# Reading the interface of a RimI minibinder

The starting design is a 94-residue minibinder that lays three helices against ribosomal protein S18 acetylase RimI from Pseudidiomarina.

Target sequence: MAFDIRPASRQDVEQLAALEFQTYGADGYPSALFYQALVQWPDGFFVATRGQQVCGYVLATPGTDHTLWVMSLLIAESARGQGIGRQLMQYLLDQLRAKPTNYTQIALTVAPDNQHALRLYQQLGFQQRESIPNFMGPQHDRLLLIATIQ

Starting design: SESDEEVKESWRGVMEELGEKLYPLLDKVDRLREKGASREEIEKVLDEYWAIAESIATEFQKAFAAMQKRFFRKRVLKMGLSHRDVFREMMRMM

Modelled complex:
């Protein structure tokens, strides 16, 4: 069964909040955040759908130094393992590269032991810029990955 | 320069404004749906929600950028936290 990727819309917000709650419980993003994201960051906010069902989403937001930051990439548990996360990220990158923009790069962090995500991001052209140096304790390390926006 | 407490207070102010102005409208949408209200009635409330969200968008972005500059960079670079983790902490300050 095929899925589609498109800009997020107001009709998606209830499902996005439910997906966040299913994954993170009370720590999930609330519906109000998603409504505000549609206002603030429409060019970084995309959903993957199967029919009317939202299967996942990506949200990227402006940072400093001409950098966009991936705040979240979340795939519904029932939809994992089907390449949806890769396609959401690729769609985001393609949209950013298709238009003039003030941003030269897109960034994210990932746990060093998340080898699946590391391989995914490297295949999309993200490069590790540094491990965060001089950590007092290595258990909380994150890797900084950056891809260019052409 | 702005202190960490000043940045947190600015963010809290923006999140409080969202709660005062926007959450009641989402509750109203939920009640209208429970009553079987028309799509047009619900869309009018969502249009009001959208207009208010746009009216505060500049202040939201200023507070977000200040929090991102002071807390994301420090926490991402020093403590290894993701932007999601830092943003979640910012949301808990409501």
């Amino acid at each position: 069964m095929a899925f589609d990727i498109r800009p997020a819309s107001r009709q998606d917000v209830e499902q996005l909040a439910a997906l966040e709650f299913q994954t993170y419980g009370a720590d999930g993003y609330p519906s109000a955040l998603f409504y505000q994201a549609l206002v603030q960051w429409p060019d970084g906010f995309f959903v993957a759908t199967r029919g009317q069902q939202v299967c996942g989403y990506v949200l990227a937001t402006p940072g400093t130094d001409h950098t966009l930051w991936v705040m979240s990439l979340l795939i519904a548990e029932s939809a994992r393992g089907q390449g949806i996360g890769r396609q959401l990220m690729q769609y985001l990158l393609d949209q950013l590269r298709a238009k003039p923009t003030n941003y030269t790069q897109i960034a994210l962090t990932v746990a060093p032991d998340n080898q699946h995500a590391l391989r995914l991001y490297q295949q999309l052209g993200f490069q590790q810029r540094e491990s965060i140096p001089n950590f007092m304790g290595p258990q909380h390390d994150r890797l900084l990955l950056i891809a260019t926006i052409q | 320069s702005e202190s960490d407490e000043e940045v947190k207070e600015s963010w809290r102010g923006v999140m409080e404004e969202l709660g005062e102005k926007l959450y009641p409208l989402l509750d109203k949408v939920d009640r209208l749906r429970e009553k079987g209200a028309s799509r047009e009635e619900i869309e009018k409330v969502l249009d009001e929600y959208w207009a208010i969200a746009e009216s505060i968008a500049t202040e939201f972005q200023k507070a977000f950028a200040a929090m991102q500059k002071r807390f994301f960079r420090k926490r991402v670079l020093k403590m290894g936290l993701s932007h999601r983790d830092v943003f979640r902490e910012m949301m808990r300050m409501m």

Binder helices 1 and 2 cover the target's Ala32–Trp41 stretch and form salt bridges with its Glu14 and Arg10. Helix 3 reaches target Glu20, Tyr29, Trp69 and Met71. All structures and binding effects here are computed and would need experimental testing.

Each variant modifies the parent sequence, the best design so far. Replaced residues belong to the binder, and the partners they contact belong to the target.

## 1. A57T and Q68V

In helix 2, Ala57's backbone hydrogen-bonds to Gln40, and Gln68 bonds to Pro62's backbone. Do these replacements improve or worsen binding?

Prediction: They worsen it. No reliable pose emerges, though both new side chains are β-branched and might strain the helix.

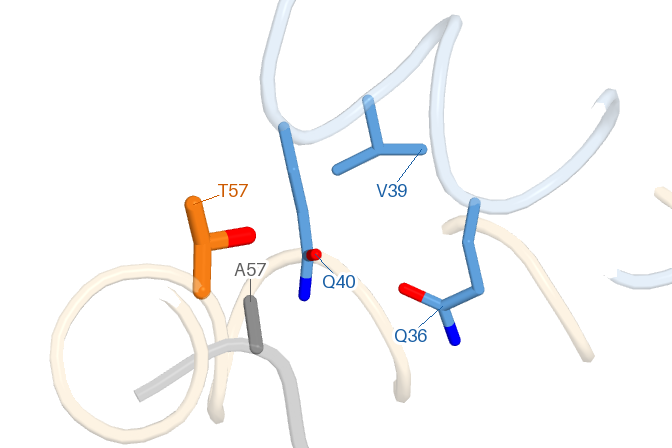
A57T, with the old side chain gray, the new one orange, and target Gln36, Val39 and Gln40 blue. Throughout, dashed lines are the polar contacts of just the one model drawn; only those that persist from model to model count as bonds in the text.

## 2. K78D and M79E

Ending helix 2, Lys78 grazes Ile132 and Phe135, while Met79 grazes Phe135 and His140. Does making both acidic improve binding?

Prediction: No, it's roughly neutral. Their light contacts disappear, as does binder Glu43's salt bridge to Arg10, suggesting these contribute little here.

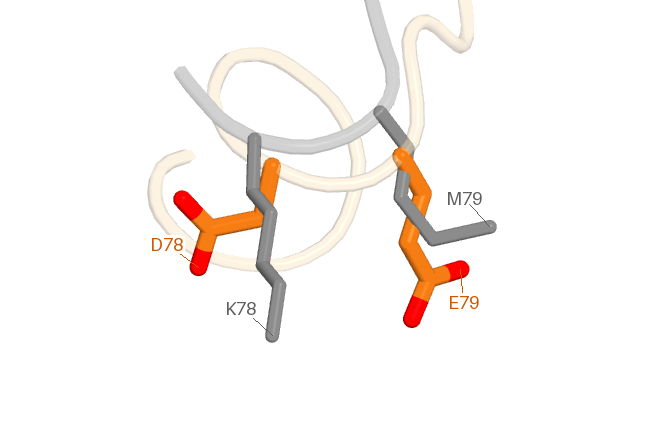
K78D and M79E, with no target residue close enough to draw.

## 3. Y23F and E54R

Tyr23 in helix 1 rests on Ala32, and Glu54 in helix 2 brushes Val39. Any binding benefit from this pair?

Prediction: No benefit, no harm. Phe23 loses steady contact, while Arg54 packs against Val39 and binder Phe87 reaches Trp41, possibly compensating.

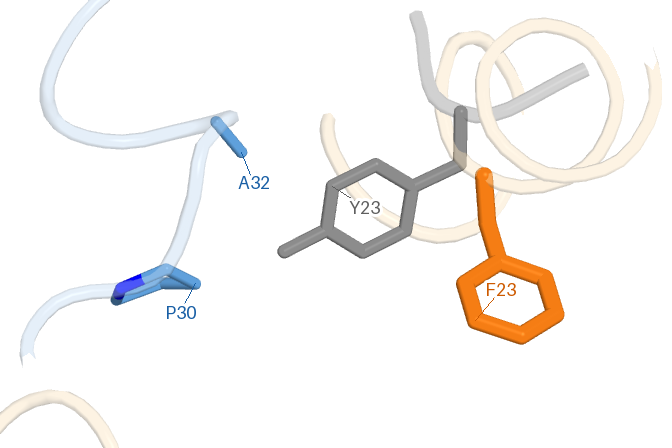
Y23F with target Pro30 and Ala32.

## 4. L26I and F87Y

Leu26 in helix 1 contacts Ala32 and Tyr35; Phe87 in helix 3 meets Tyr29, Leu33 and Met71. Does this variant bind better or worse?

Prediction: Worse. Its placement is uncertain. Tyrosine's hydroxyl may suit that hydrophobic patch poorly, but isoleucine's branching could also matter.

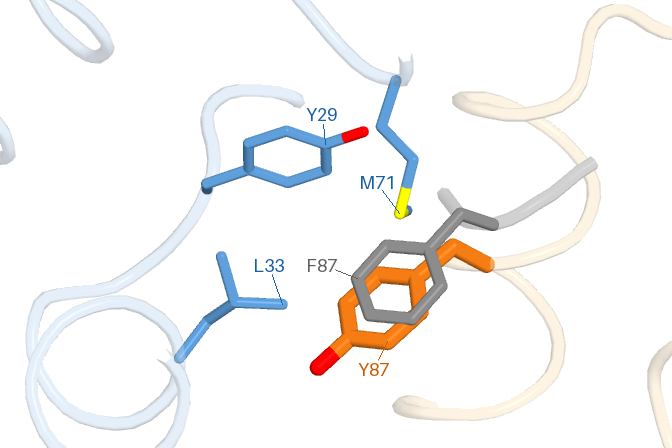
F87Y with target Tyr29, Leu33 and Met71.

## 5. Q68L, L77F, H83S and M90L

Gln68 bonds to Pro62's backbone, and Leu77 skims Ile132 and Phe135. In helix 3, His83 leans on Trp69, while Met90 lacks a steady partner. Do these replacements improve binding?

Prediction: No, they make binding worse. With no dependable pose, the contacts cannot say why.

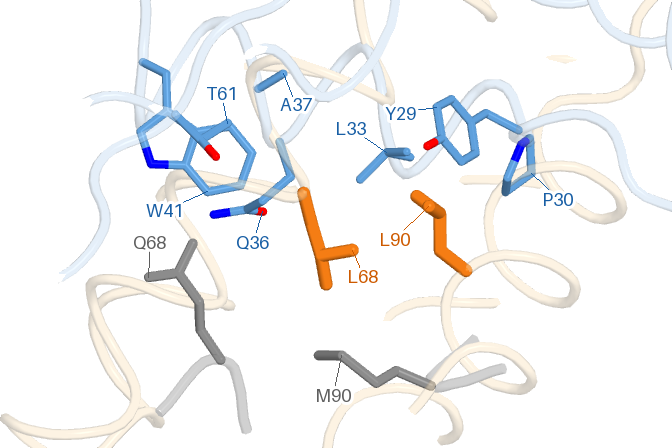
Q68L and M90L overlaid on the earlier pose, with target Tyr29, Leu33, Trp41 and Thr61.

## 6. V14Y, R33K, D47E and H83A

Val14 in helix 1 has no steady contact, Arg33 and Asp47 form salt bridges with Glu14 and Arg10 respectively, and His83 meets Trp69. Any binding benefit here?

Prediction: None. The set is a liability. Despite the conserved charges, no convincing pose forms, and the cause remains unresolved.

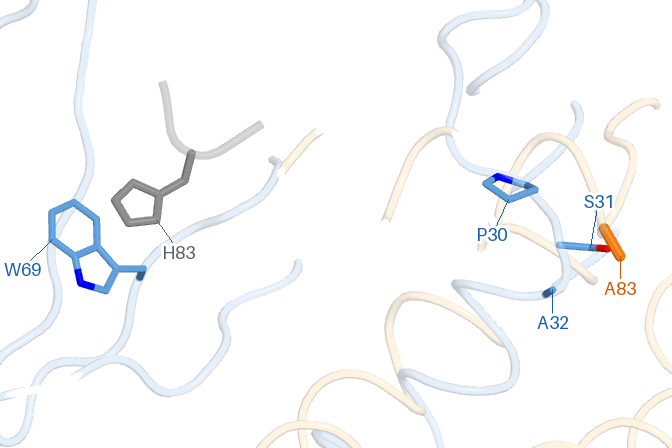
H83A overlaid on the earlier pose, with target Pro30, Ser31, Ala32 and Trp69.

## 7. F64R and R84Q

Phe64 in helix 2 lies against Trp41 and Thr61. Arg84 in helix 3 pairs with Glu20, contacts Tyr24 and Tyr29, and hydrogen-bonds to Ser72. Does replacing them improve or worsen binding?

Prediction: It worsens binding. The pose becomes uncertain, plausibly because aromatic packing, the salt bridge or both are lost.

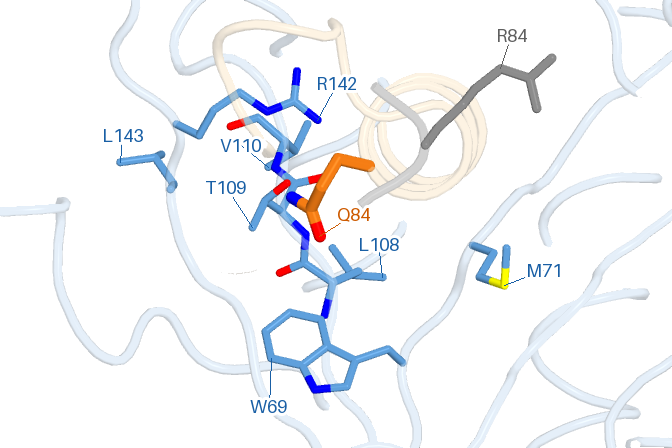
R84Q overlaid on the earlier pose, with target Trp69, Met71, Thr109 and Arg142.

## 8. E43D and M79G

At opposite ends of helix 2, Glu43 pairs with Arg10, and Met79 grazes Phe135 and His140. Does shortening both improve binding?

Prediction: Yes, greatly, and this becomes the parent sequence. Asp43 keeps the salt bridge, and Gly79 brushes Phe135 and Met136. These contacts hardly explain the gain, though glycine might ease the turn into the loop.

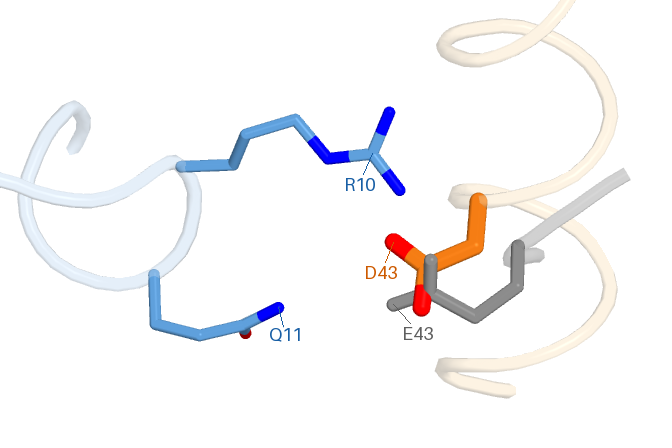
E43D with target Arg10 and Gln11.

## 9. L18R and A53Q

Leu18 in helix 1 skims Gln36, and Ala53 in helix 2 sits against Val39. Any binding benefit from these polar replacements?

Prediction: None. They are a severe liability. No reliable pose remains; glutamine may crowd a tight spot, or arginine may disturb the binder's own packing.

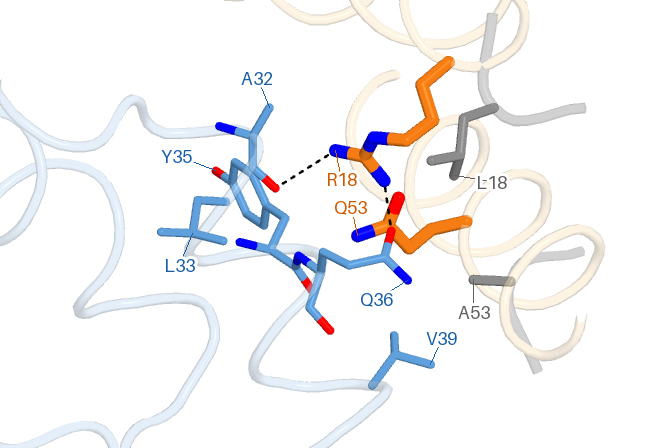
L18R and A53Q with target Tyr35, Gln36 and Val39.

## 10. F72W, L81A, H83W and F87L

Phe72 in helix 2 contacts Trp69, loop residue Leu81 grazes Arg142, His83 meets Trp69 and Met71, and Phe87 touches Met71. Does this variant improve binding?

Prediction: Yes, and it becomes the parent sequence. Trp72 loses steady contact, Ala81 and Trp83 retain the old partners, and Leu87 adds Tyr29. Binder Arg73 and Leu77 reach Trp69, and Lys74 reaches Phe135, suggesting a better collective fit.

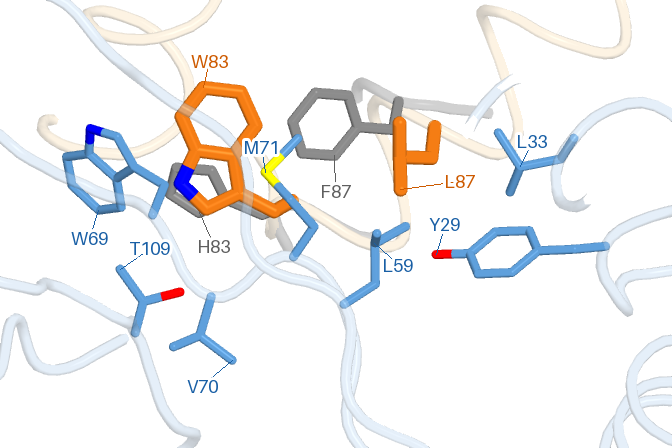
H83W and F87L with target Tyr29, Leu33, Trp69 and Met71.

## 11. Q61E and W83P

Gln61 in helix 2 hydrogen-bonds to Trp41, while Trp83 covers Trp69 and Met71. Do these replacements improve or worsen binding?

Prediction: They improve it, and both carry forward. Glu61 only brushes Gln40, but Pro83 keeps both partners and adds Thr109. Binder Trp72 gains Trp69, while contacts with target Pro62 and Thr64 fade. Proline may suit the start of helix 3, where its missing backbone NH costs little.

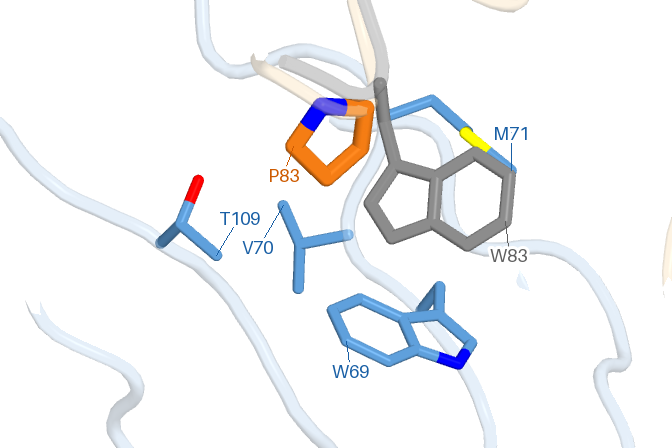
W83P with target Trp69, Met71 and Thr109.

## 12. K69M and L87M

Lys69 in helix 2 skims Thr64, and Leu87 nestles against Tyr29, Leu33 and Met71. Do methionines here improve binding?

Prediction: No, they make it far worse. Met69 still skims Thr64, and Met87 adds Trp41. Binder Asp30 nears like-charged Glu14, but the contacts do not readily explain so large a loss.

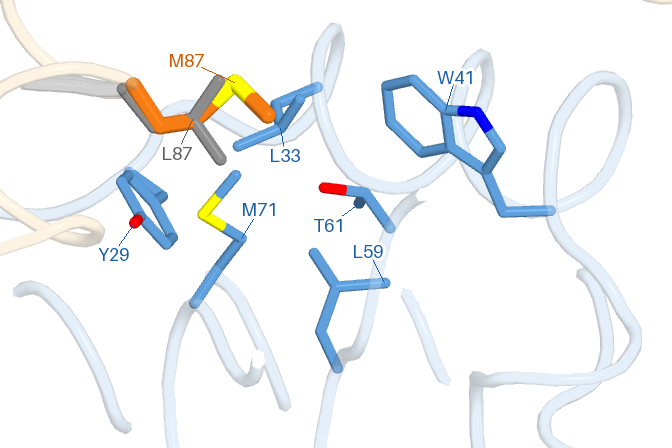
L87M with target Tyr29, Leu33, Trp41 and Met71.

## 13. R33Y and G80L

Arg33 in helix 1 pairs with Glu14, and loop residue Gly80 grazes His140 and Arg142. Any binding benefit from replacing them?

Prediction: None. The pair is a liability. The binder shifts, Tyr33 merely brushes Arg10, and Leu80 has no steady partner. Lost charge pairing or loop flexibility could be responsible.

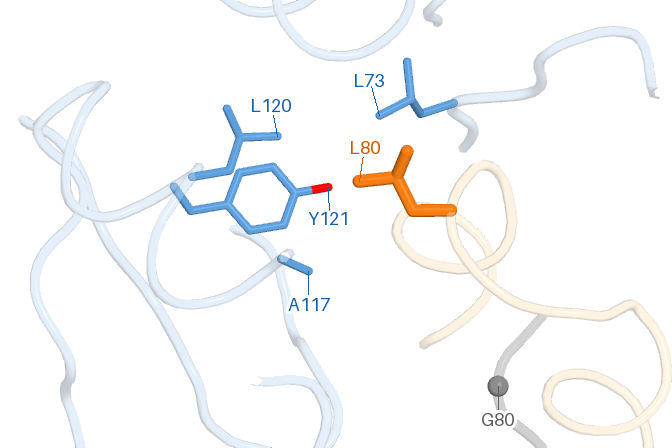
G80L, with the old binder overlaid on the new pose, and target Leu73, Ala117, Leu120 and Tyr121.

## 14. A81Y and R84L

Ala81 lightly touches Arg142, while Arg84 engages Glu20, Tyr24, Tyr29 and Ser72. Does this variant bind better or worse?

Prediction: Far worse. No trustworthy pose emerges. Leucine's inability to form arginine's polar bonds probably matters, although a bulky loop tyrosine may contribute.

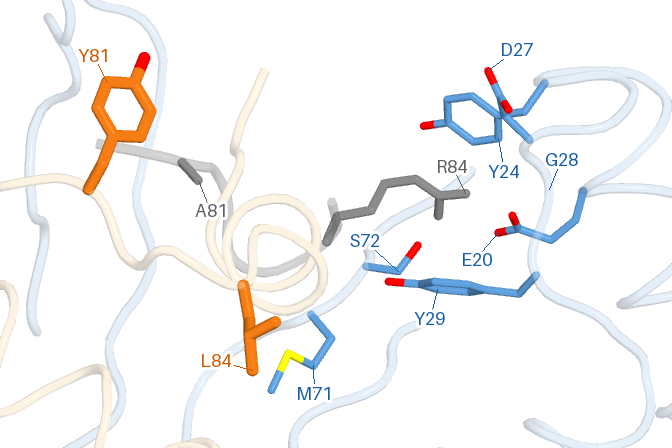
A81Y and R84L overlaid on the earlier pose, with target Glu20, Tyr24, Tyr29 and Ser72.

## 15. W50L and R75N

In helix 2, Trp50 lies against Arg10, Leu38 and Val39, while Arg75 lacks a steady partner. Do these replacements improve binding?

Prediction: Yes, and both join the parent sequence. Leu50 contacts Arg10 and Tyr35, and Asn75 remains unengaged. Binder Asp43 regains its Arg10 salt bridge, and Gly80's backbone bonds to Asn134. The smaller leucine may let the helix settle better.

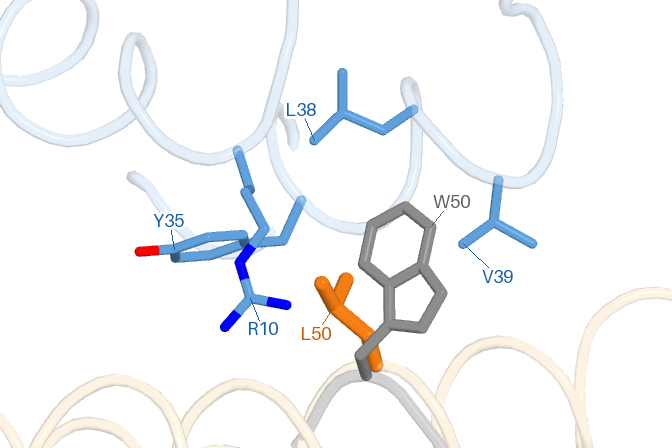
W50L with target Arg10, Tyr35, Leu38 and Val39.

## 16. K78I and R84N

Lys78 skims Ile132 and Pro133; Arg84 holds Glu20, Tyr24, Tyr29, Met71 and Ser72. Does this pair improve or worsen binding?

Prediction: It worsens binding. Ile78 packs against Ile132, but Asn84 retains only Tyr29 and Met71. Binder Arg88 takes over Glu20 and Tyr24, apparently without fully compensating.

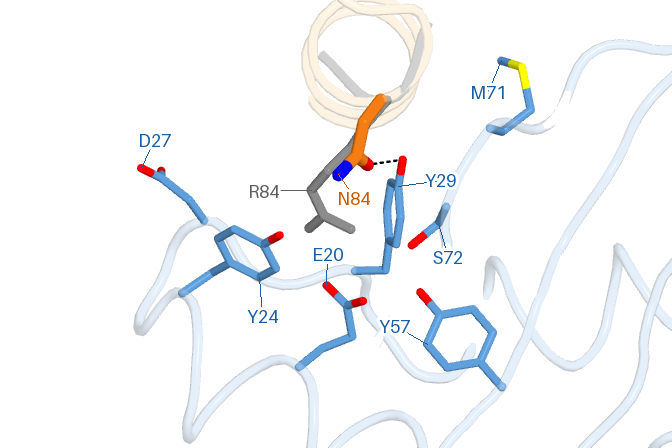
R84N with target Glu20, Tyr24, Tyr29, Met71 and Ser72.

## 17. Y23F, D47E, I56V and K78D

Tyr23 rests on Ala32, Asp47 pairs with Arg10, Ile56 in helix 2 brushes Gln36, and Lys78 skims Ile132 and Pro133. Does this variant improve binding?

Prediction: No, it makes binding worse. Glu47 keeps the salt bridge, but the other three lose steady contact. Backbone hydrogen bonds from binder Asp43, Gly80 and Arg84 also vanish, so small losses may accumulate.

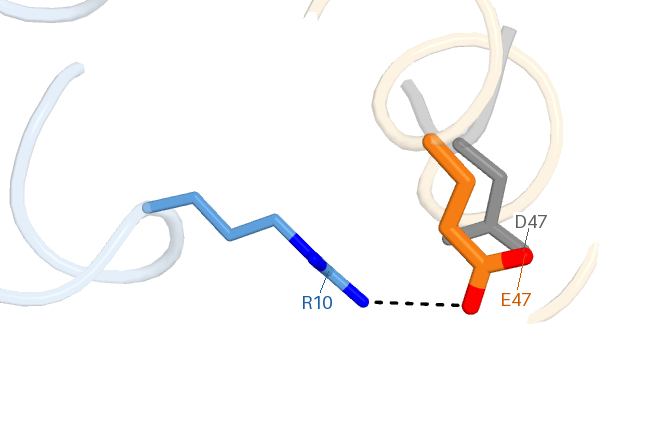
D47E with target Arg10.

## What this target wants

Variant 15 is the best overall, with a confidently modelled interface and far better predicted binding than the start. It carries E43D, W50L, Q61E, F72W, R75N, M79G, L81A, H83P and F87L, none tested alone.

Final design: SESDEEVKESWRGVMEELGEKLYPLLDKVDRLREKGASREEIDKVLDEYLAIAESIATEFEKAFAAMQKRFWRKNVLKGGASPRDVLREMMRMM

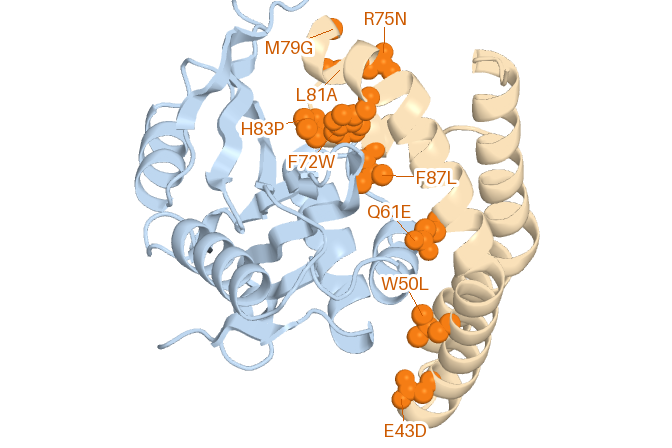
The final complex, with the target pale blue, the binder pale orange and changed side chains as orange spheres.

The predictions favor a long, positive arginine at binder position 84, reaching target Glu20, Tyr24, Tyr29 and Ser72; every variant replacing it fared worse. They also favor charge pairing, with binder Asp43 and Asp47 facing Arg10, and Arg33 facing Glu14.

Hydrophobic side chains carry much of the remaining modelled interface. Binder Leu26, Leu46, Tyr49 and Leu50 surround Tyr35, while Phe60 and Phe64 cover Trp41. Binder Trp72, Leu77 and Pro83 meet Trp69, and Leu87 fits against Tyr29, Leu33 and Met71.

The predictions also lean toward small residues at binder positions 53 and 79–81. Although companion replacements cloud each case, they argue against adding bulk there, putting charge at 64, or using tyrosine or methionine at 87.